# Refining a minibinder against an FCD domain-containing protein

The target is an FCD domain-containing protein from Actinomycetota.

Target sequence: MVRAELEALVTGLATPRMTKASLEALAAAEEQFAELTEELLDRRRSEAERTRLTGDWVRANYRFHDVIYEAAAVPLVERIAKSARRTFLSRWSPGGPEIDDLYRQNVYQHRAIRDAIAASSVEGARALAHEHVLHSGRLLEVILEHRSAA

Starting binder sequence: MIDLDDLNFDDIDNDEDFEELRELMKEDLYKVFSSSKFPDDSDSTYDRLMYLLDAYIDSLKKVIKRLKDDDDDDDDAEEELIKLIFF

Co-folded model of the target and the binder:
């Protein structure tokens, strides 16, 4: 998928250009995304609260990737991605517990990308970003199927 | 007419709009590579990124045209659009 190749290249470009501040922001964004993911999966919360959390969760995903885009210095690609993300914020439904592992794997992939970038592993970061885009597409397919059933 | 700070794909609906978006993306990339020094083979990286941007715009155009030509039953095209734009 061409988008996976583009994301991989951009992540590779970002890796040698990360500053200490950029790496700290990436780590903080990963931590926030992981926390929001576990909150989103907590079924003790009301439907209204989980809907609000979905918005925060999507924005936390964007913050993680935006650190990478800013370091790569390709701001137009970043703007296009951000605009498209706003279009679909209201369509995200977290689904049932049978897909919790897909959400948690998404968190593990952010961690793996962060760690590859922090280790200055350009080819590792590219490969992990490529696979992360493919996984995000898989998660979206499942989420869209549950939206239709609802 | 494309506003890069507030893109809405519902407003991008003809070949001229897609070519405007492509040219804006390429201009932005050119400015970055012209004003920056890269430690690696920056010409090869620039060419690859330009190729991928072209391919990305062509993919968007194909899917959006399917959505406008097909009736409301093309769930595959809607799914493909969402996968192209959600990172």
């Amino acid at each position: 998928m061409v988008r996976a190749e583009l994301e991989a290249l951009v992540t590779g470009l970002a890796t040698p250009r990360m500053t200490k501040a950029s790496l700290e922001a990436l780590a903080a964004a990963e931590e926030q995304f992981a926390e929001l993911t576990e909150e989103l999966l907590d079924r003790r919360r009301s439907e209204a609260e989980r809907t609000r959390l979905t918005g925060d969760w999507v924005r936390a995903n964007y913050r993680f990737h935006d650190v990478i885009y800013e370091a790569a210095a390709v701001p137009l690609v970043e703007r296009i991605a951000k605009s498209a993300r706003r279009t679909f914020l209201s369509r995200w439904s977290p689904g049932g517990p049978e897909i919790d592992d897909l959400y948690r794997q998404n968190v593990y992939q952010h961690r793996a990308i962060r760690d590859a970038i922090a280790a200055s592993s350009v080819e590792g970061a590219r490969a992990l970003a490529h696979e992360h885009v493919l996984h995000s597409g898989r998660l979206l397919e499942v989420i869209l199927e549950h939206r239709s059933a609802a | 007419m494309i506003d890069l700070d507030d893109l809405n794909f519902d407003d991008i609906d003809n070949d001229e709009d897609f070519e405007e978006l492509r040219e804006l993306m390429k201009e932005d990339l050119y400015k970055v590579f012209s004003s920056s020094k890269f430690p690696d083979d920056s010409d090869s990286t620039y060419d690859r990124l330009m190729y991928l941007l072209d391919a990305y715009i062509d993919s968007l155009k194909k899917v959006i045209k399917r959505l406008k030509d097909d009736d409301d039953d093309d769930d595959d095209a809607e799914e493909e659009l969402i996968k192209l734009i959600f990172f």

All structures, and the direction of every change in binding, are computed predictions that no measurement has confirmed.

## Round 1

The binder receives Met25Trp in helix 1 and Tyr56Trp in helix 2. Met25 rests against target Leu76 and Ile80, and Tyr56 against target Arg3 and Ile80.

The pair is predicted to be harmless but no improvement, so the starting design remains the incumbent. Trp56 adds target Leu6 and Val77, while Trp25 loses Ile80, so gains and losses may cancel.

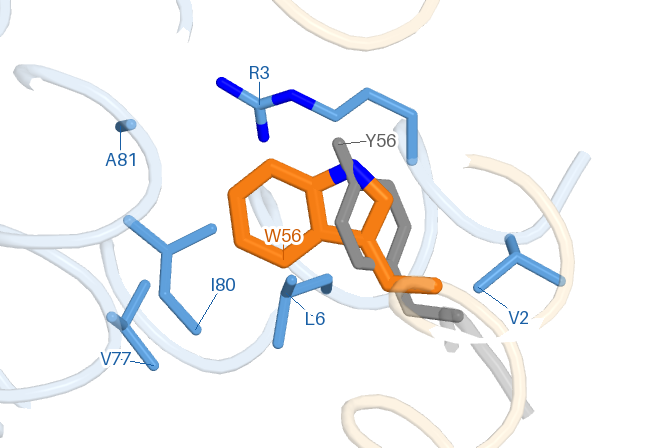
Tyr56Trp, with the old side chain gray, the new one orange and target residues, including Arg3, Leu6, Val77 and Ile80, blue. The close-ups each come from a single predicted structure, whose polar contacts are dashed; the text follows the consensus of the predictions, so the two can differ.

## Round 2

Met25Val and Tyr56Gly shrink the same two binder residues, which both contact target Ile80.

The calculation disfavors them and finds no reliable binding arrangement. Glycine removes an aromatic contact and tends to loosen helices, a plausible cause that the pair does not isolate.

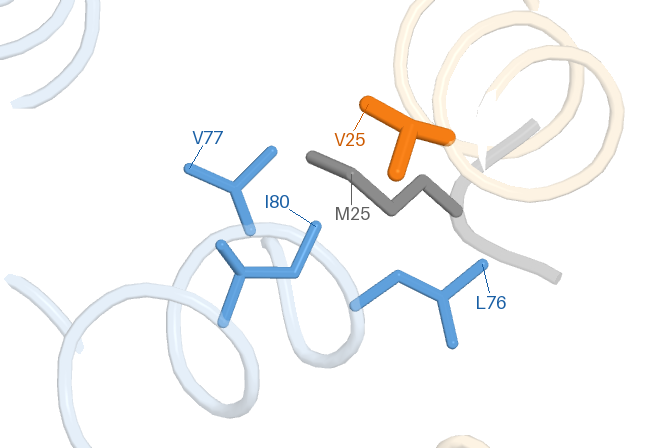
Met25Val beside target Leu76, Val77 and Ile80.

## Round 3

Leu24Glu, Leu49Ser and Ile85Tyr alter binder helices 1, 2 and 3, respectively. Leu24 grazes target Leu76, Leu49 meets target Leu9, and Ile85 lies against target Ala84 and Phe88.

The variant is inferior by the score, and its placement is uncertain. Serine may give up useful hydrophobic contact, or tyrosine may be too bulky.

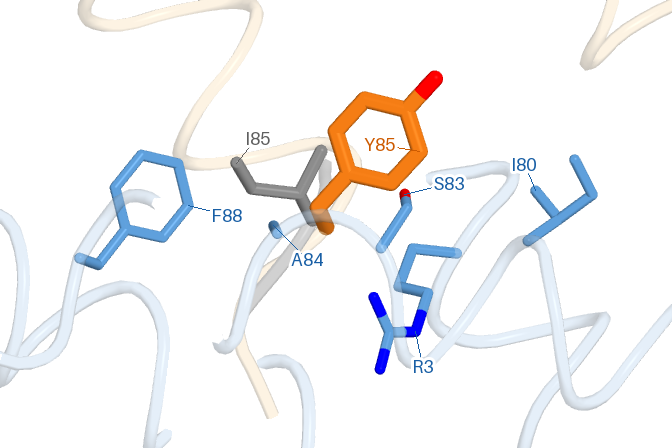
Ile85Tyr near target Ile80, Ala84 and Phe88.

## Round 4

The replacements are Asp5Glu in the opening loop, Leu81Tyr in helix 3 and Phe86Met in the tail. Asp5 forms a salt bridge with target Arg79, Leu81 has no lasting partner, and Phe86 contacts target Val58, Tyr62, Trp92 and Leu140.

The set is predicted to be helpful and becomes the incumbent. Tyr81 hydrogen-bonds to target Thr87 and the Ala84 backbone, Met86 trades target Trp92 for Phe88, and binder Glu5 only brushes Arg79. The new hydrogen bonds, impossible for a leucine side chain, may outweigh the lost charge pairing.

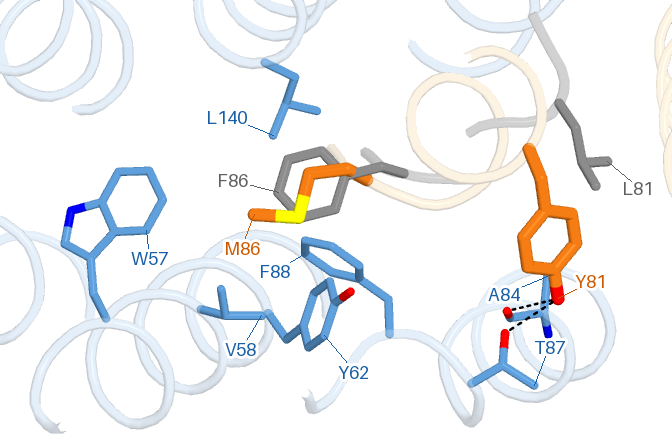
Phe86Met and Leu81Tyr among target Val58, Tyr62, Ala84, Thr87, Phe88 and Leu140.

## Round 5

Glu5Arg and Phe9Val in the binder's opening loop accompany Leu60Phe in helix 2. Phe9 lies against target Ile80 and Ser83, while Glu5 and Leu60 skim target Arg79 and Ala84, respectively.

The result is computed to be unfavorable, with no dependable model of the complex. Arginine could repel Arg79, and valine probably covers less of Ile80.

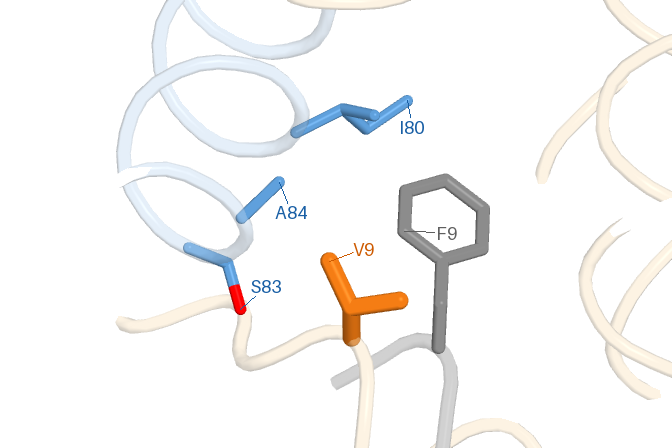
Phe9Val facing target Ile80, Ser83 and Ala84.

## Round 6

Binder helix 3 takes Glu79Gly and Ile82Thr. Glu79 touches target Leu144 near the similarly charged Glu141, and Ile82 nestles among target Phe88, Leu140 and Leu144.

The pair is predicted to be harmful. Gly79 hardly reaches Leu144, and Thr82 keeps only Leu140. This hydrophobic patch seems to need fuller nonpolar cover.

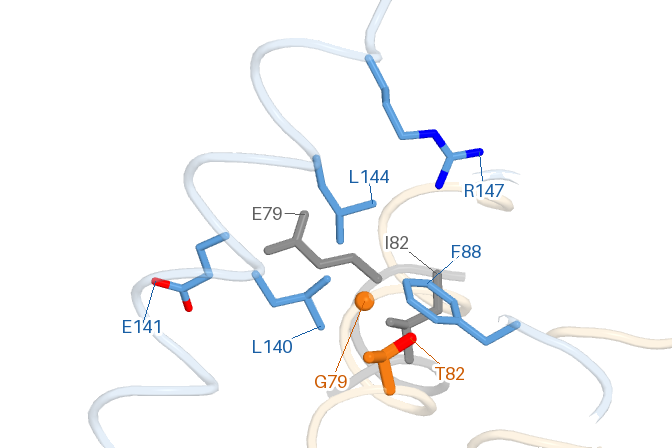
Ile82Thr and Glu79Gly near target Phe88, Leu140, Glu141 and Leu144.

## Round 7

Phe33Val changes a helix 1 residue with no persistent target contact. Leu49Phe changes a helix 2 residue lying against target Leu9 and Val74.

The calculation disfavors the variant and cannot place it reliably. A ring may crowd position 49, or losing Phe33 may disturb the binder's own fold.

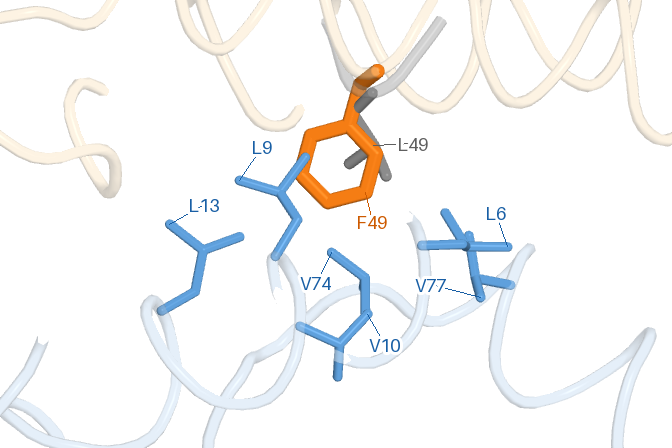
Leu49Phe among target Leu6, Leu9, Val74 and Val77.

## Round 8

Leu7Arg in the opening loop joins Glu79Leu and Tyr81Glu in helix 3. Leu7 contacts target Ile80 and Ser83, Glu79 touches target Leu144, and Tyr81 hydrogen-bonds to target Ala84 and Thr87.

This design is far inferior by the score. Its contacts are uncertain, but charges at positions 7 and 81 would probably be costly to bury against uncharged partners.

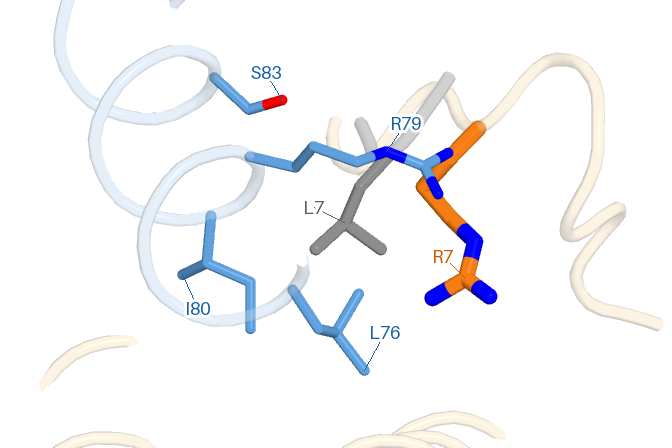
Leu7Arg beside target Leu76, Arg79, Ile80 and Ser83.

## Round 9

Helix 2 receives Arg48Phe and Ala55Leu, and the tail receives Met86Leu. Arg48 forms a salt bridge with target Glu5, Ala55 meets target Val2, and Met86 contacts target Val58, Tyr62, Phe88 and Leu140.

The set is predicted to be very harmful, and no trustworthy arrangement emerges. Phenylalanine cannot keep the salt bridge, and either leucine might fit poorly.

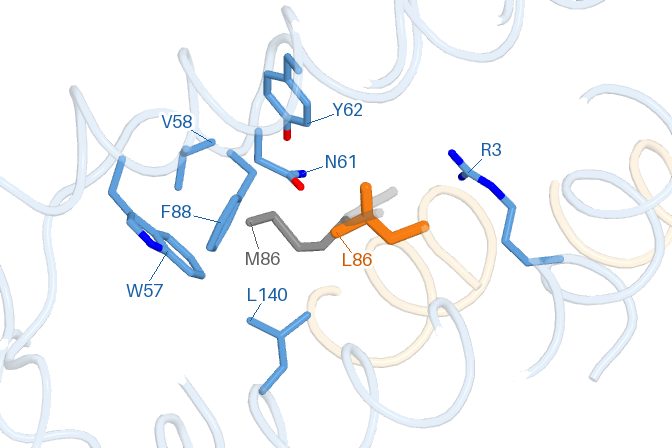
Met86Leu, laid onto the earlier design's pose, among target Val58, Tyr62, Phe88 and Leu140.

## Round 10

The binder takes Asp28Glu in helix 1, Lys37Pro in the following loop and Asp76Glu in helix 3. Asp28 contacts target Leu76, Lys37 grazes target Arg17, and Asp76 has no stable partner.

The change is computed to be neutral, and the incumbent stays. The longer Glu28 gains a salt bridge to target Arg79, perhaps offset by binder Phe9 losing target Ile80.

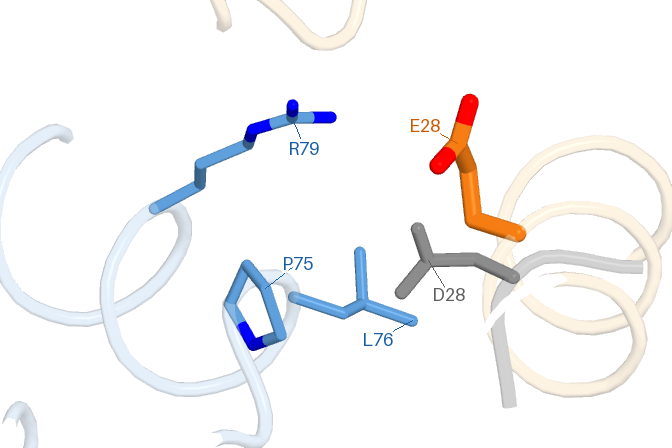
Asp28Glu near target Pro75, Leu76 and Arg79.

## Round 11

Phe9His, Leu60Gln and Glu79Asp come together. Loop residue Phe9 covers target Ile80 and Ser83, Leu60 brushes target Ala84, and Glu79 lies by target Glu141 and Leu144.

The calculation strongly disfavors them, leaving the binding geometry unresolved. Two hydrophobic side chains turn polar while the acid near Glu141 remains, which may explain the decline.

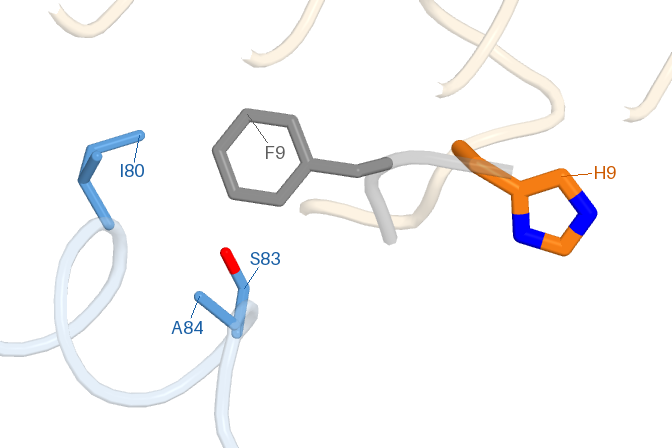
Phe9His beside target Ile80, Ser83 and Ala84.

## Round 12

Lys37Glu reverses a loop charge that lightly touches target Arg17. Leu53Phe enlarges a helix 2 residue seated against target Leu6 and Val77.

The pair is computed to be unfavorable and yields no convincing complex. An acid should be tolerable near arginine, so crowding by Phe53 is the likelier cause.

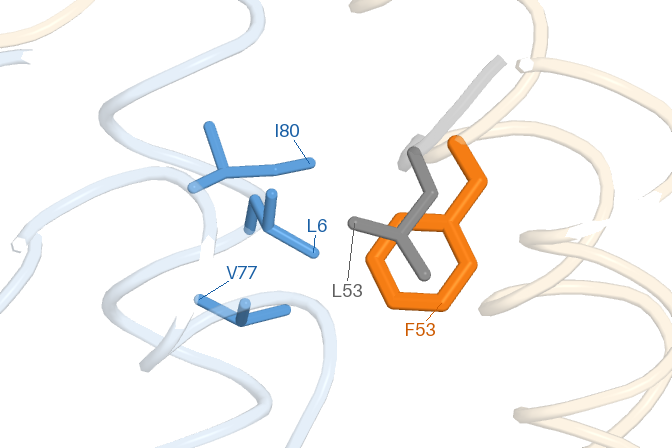
Leu53Phe among target Leu6, Val77 and Ile80.

## Round 13

Leu84His and Phe87Gln alter the end of helix 3 and the tail. Leu84 makes a backbone hydrogen bond to target Arg3, and Phe87 leans on target Glu7.

The variant is inferior by the score, with an uncertain position on the target. Losing two hydrophobic side chains may unsettle this end of the binder.

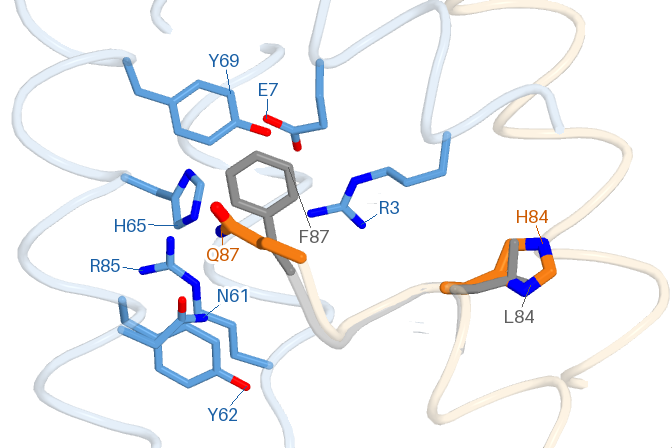
Phe87Gln and Leu84His near target Arg3, Glu7, Asn61 and Tyr69.

## Round 14

Val32Glu in helix 1 is paired with Ile82Met in helix 3. Val32 just reaches target Ala73 and Pro75, while Ile82 contacts target Phe88, Leu140 and Leu144.

The calculation favors the pair, which is carried forward. Glu32 settles against Pro75, and Met82 keeps Phe88 and Leu140. Binder Met25, Phe38 and Leu60 gain contacts with target Ile80, Val74 and Ala84, respectively, suggesting a closer overall fit.

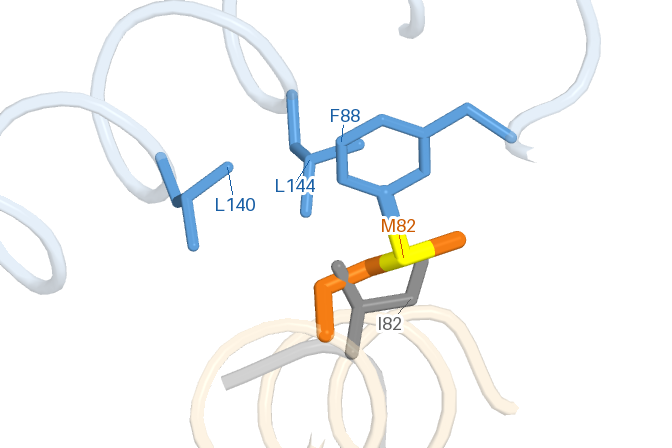
Ile82Met among target Phe88, Leu140 and Leu144.

## Round 15

The loop replacements Phe9Asn and Lys37Met accompany Ile85Lys in helix 3. Phe9 covers target Ile80, Ser83 and Ala84, and Ile85 meets target Ala84 and Arg85. Lys37 and Ile85 make backbone hydrogen bonds to target Arg17 and Tyr62, respectively.

The set is computed to be highly unfavorable, and its contacts cannot be assigned. Losing the Phe9 ring and placing lysine near target Arg85 are both plausible costs.

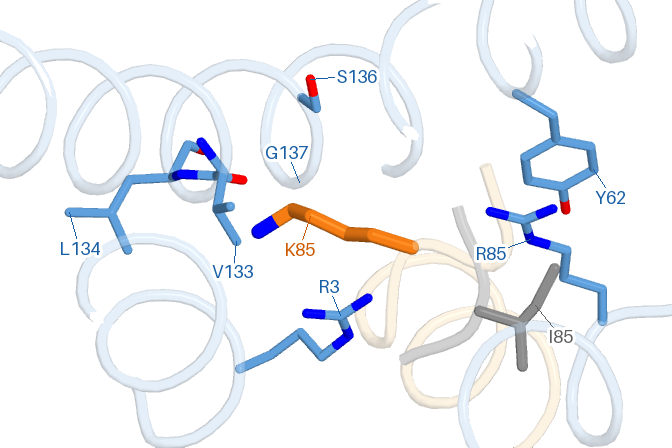
Ile85Lys, laid onto the earlier design's pose, near target Arg3, Tyr62, Arg85 and Val133.

## Round 16

Binder helix 3 receives Glu79Val and Ile85Thr. Glu79 touches target Glu141 and Leu144, while Ile85 contacts target Tyr62, Ala84 and Arg85.

The variant is superior by the score and becomes the incumbent. Val79 keeps both contacts, probably relieving repulsion from Glu141 while covering Leu144 better than glycine does. Thr85 retains Ala84 and the backbone bond to Tyr62. Salt bridges also form from binder Asp10 and Glu78 to target Arg86 and Arg91, respectively.

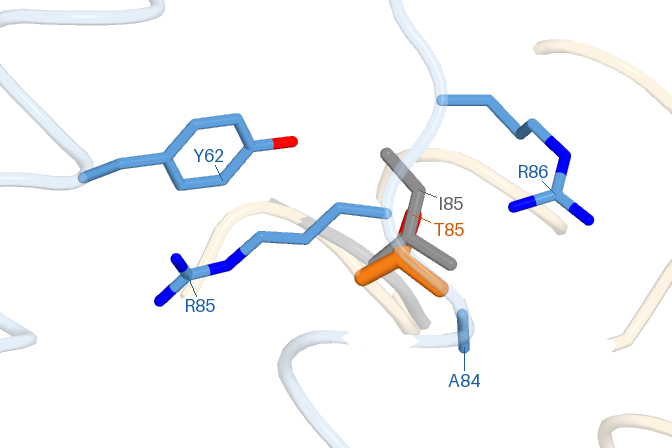
Ile85Thr beside target Tyr62, Ala84, Arg85 and Arg86.

## Round 17

Glu19Ala and Met25Ala in helix 1 come with Asp41Val in the following loop. Of these, only Met25 has steady partners, target Leu76 and Ile80.

The trio is predicted to be helpful and is kept. Ala25 only skims those partners, Val41 brushes target Leu13 and Arg17, and binder Phe38 gains target Ala73. These contacts do not clearly explain the gain.

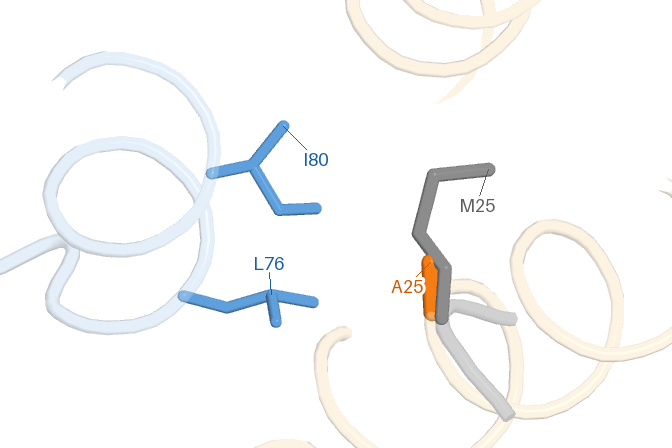
Met25Ala facing target Leu76 and Ile80.

## Round 18

Asp28Glu and Lys37Glu are now combined. In helix 1, Asp28 rests on target Leu76, while loop residue Lys37 has no lasting target contact.

The pair is computed to be favorable and joins the incumbent. Glu28 keeps Leu76, and Glu37 remains unpaired. Binder Pro39 gains target Arg17 and binder Met86 gains target Trp57, so the benefit may be indirect. Both replacements appear earlier in discarded sets, showing that a group's outcome need not apply to each member.

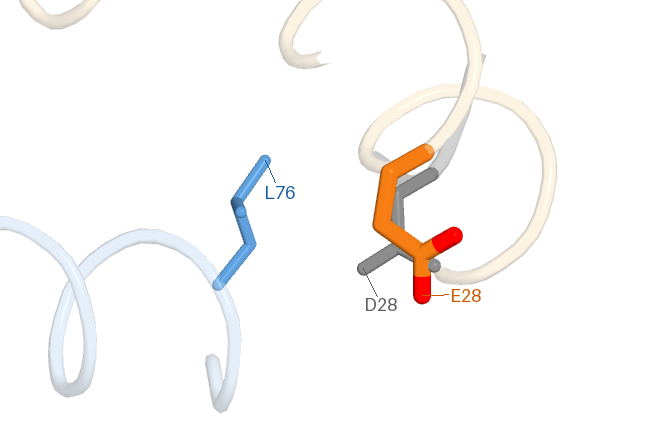
Asp28Glu next to target Leu76.

## Round 19

Leu7Phe changes an opening-loop residue lying against target Ile80 and Ser83. Leu29Ile changes a helix 1 residue that grazes target Leu76.

The calculation strongly disfavors the pair. Phe7 loses Ile80, Ile29 only brushes target Val77, and binder Glu32 and Pro39 lose target Leu76 and Arg17, respectively. Both replacements remain hydrophobic, so shape is the likely problem.

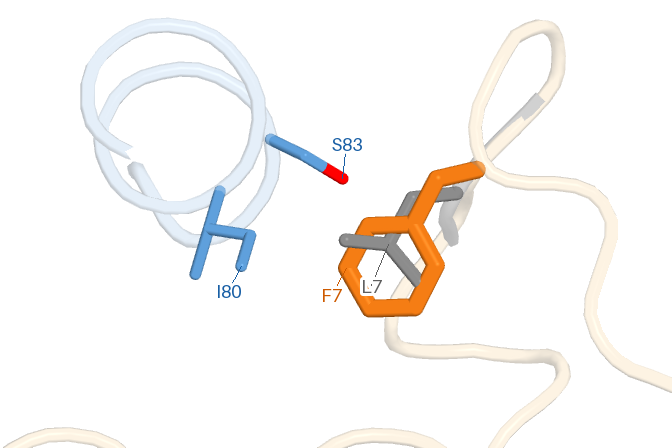
Leu7Phe beside target Ile80 and Ser83.

## The best design

The incumbent from round 18 is the best overall, far superior to the start by the score and with a confidently predicted interface. It carries Asp5Glu, Glu19Ala, Met25Ala, Asp28Glu, Val32Glu, Lys37Glu, Asp41Val, Glu79Val, Leu81Tyr, Ile82Met, Ile85Thr and Phe86Met.

Final binder sequence: MIDLEDLNFDDIDNDEDFAELRELAKEELYKEFSSSEFPDVSDSTYDRLMYLLDAYIDSLKKVIKRLKDDDDDDDDAEVEYMKLTMF

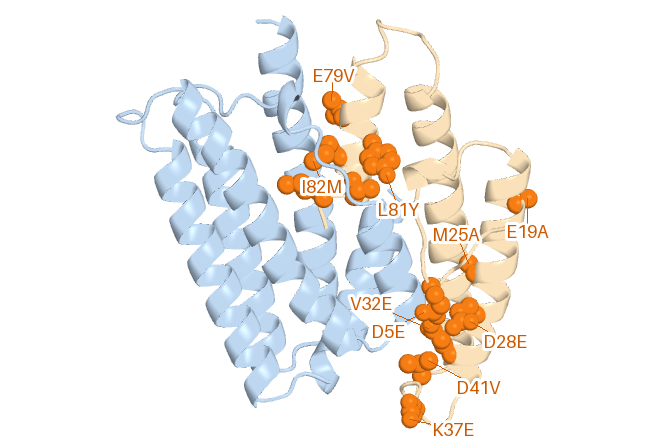
The whole final complex, with the target pale blue, the binder pale orange and side chains that differ from the start as orange spheres.

## What this target wants from a binder

Every round combines replacements, so preferences at single positions are inferences.

The predictions favor well-fitted hydrophobic contact in three regions. Binder Leu7 and Phe9 cover target Ile80 and Ser83. Binder Leu49, Leu52, Leu53 and Tyr56 line the surface formed by target Leu6, Leu9, Val77 and Ile80. Binder Val79, Met82 and Met86 cover target Val58, Phe88, Trp92, Leu140 and Leu144, with aromatic Phe87 completing the binder's tail.

Around these regions, the favored designs use Tyr81 to hydrogen-bond to the target's Ala84 backbone, Glu32 to meet target Pro75 and Leu76, and Arg48 to pair with target Glu5. Binder acids pair with target Arg79, Arg86 and Arg91. Alanine suffices at binder position 25, as does threonine at 85.

The predictions disfavor sets that remove the binder's rings at 9, 56, 81 or 87, put phenylalanine in place of leucine at 7, 49 or 53, introduce charge at 7, 81 or 85, or cut 79 and 82 down to glycine and threonine.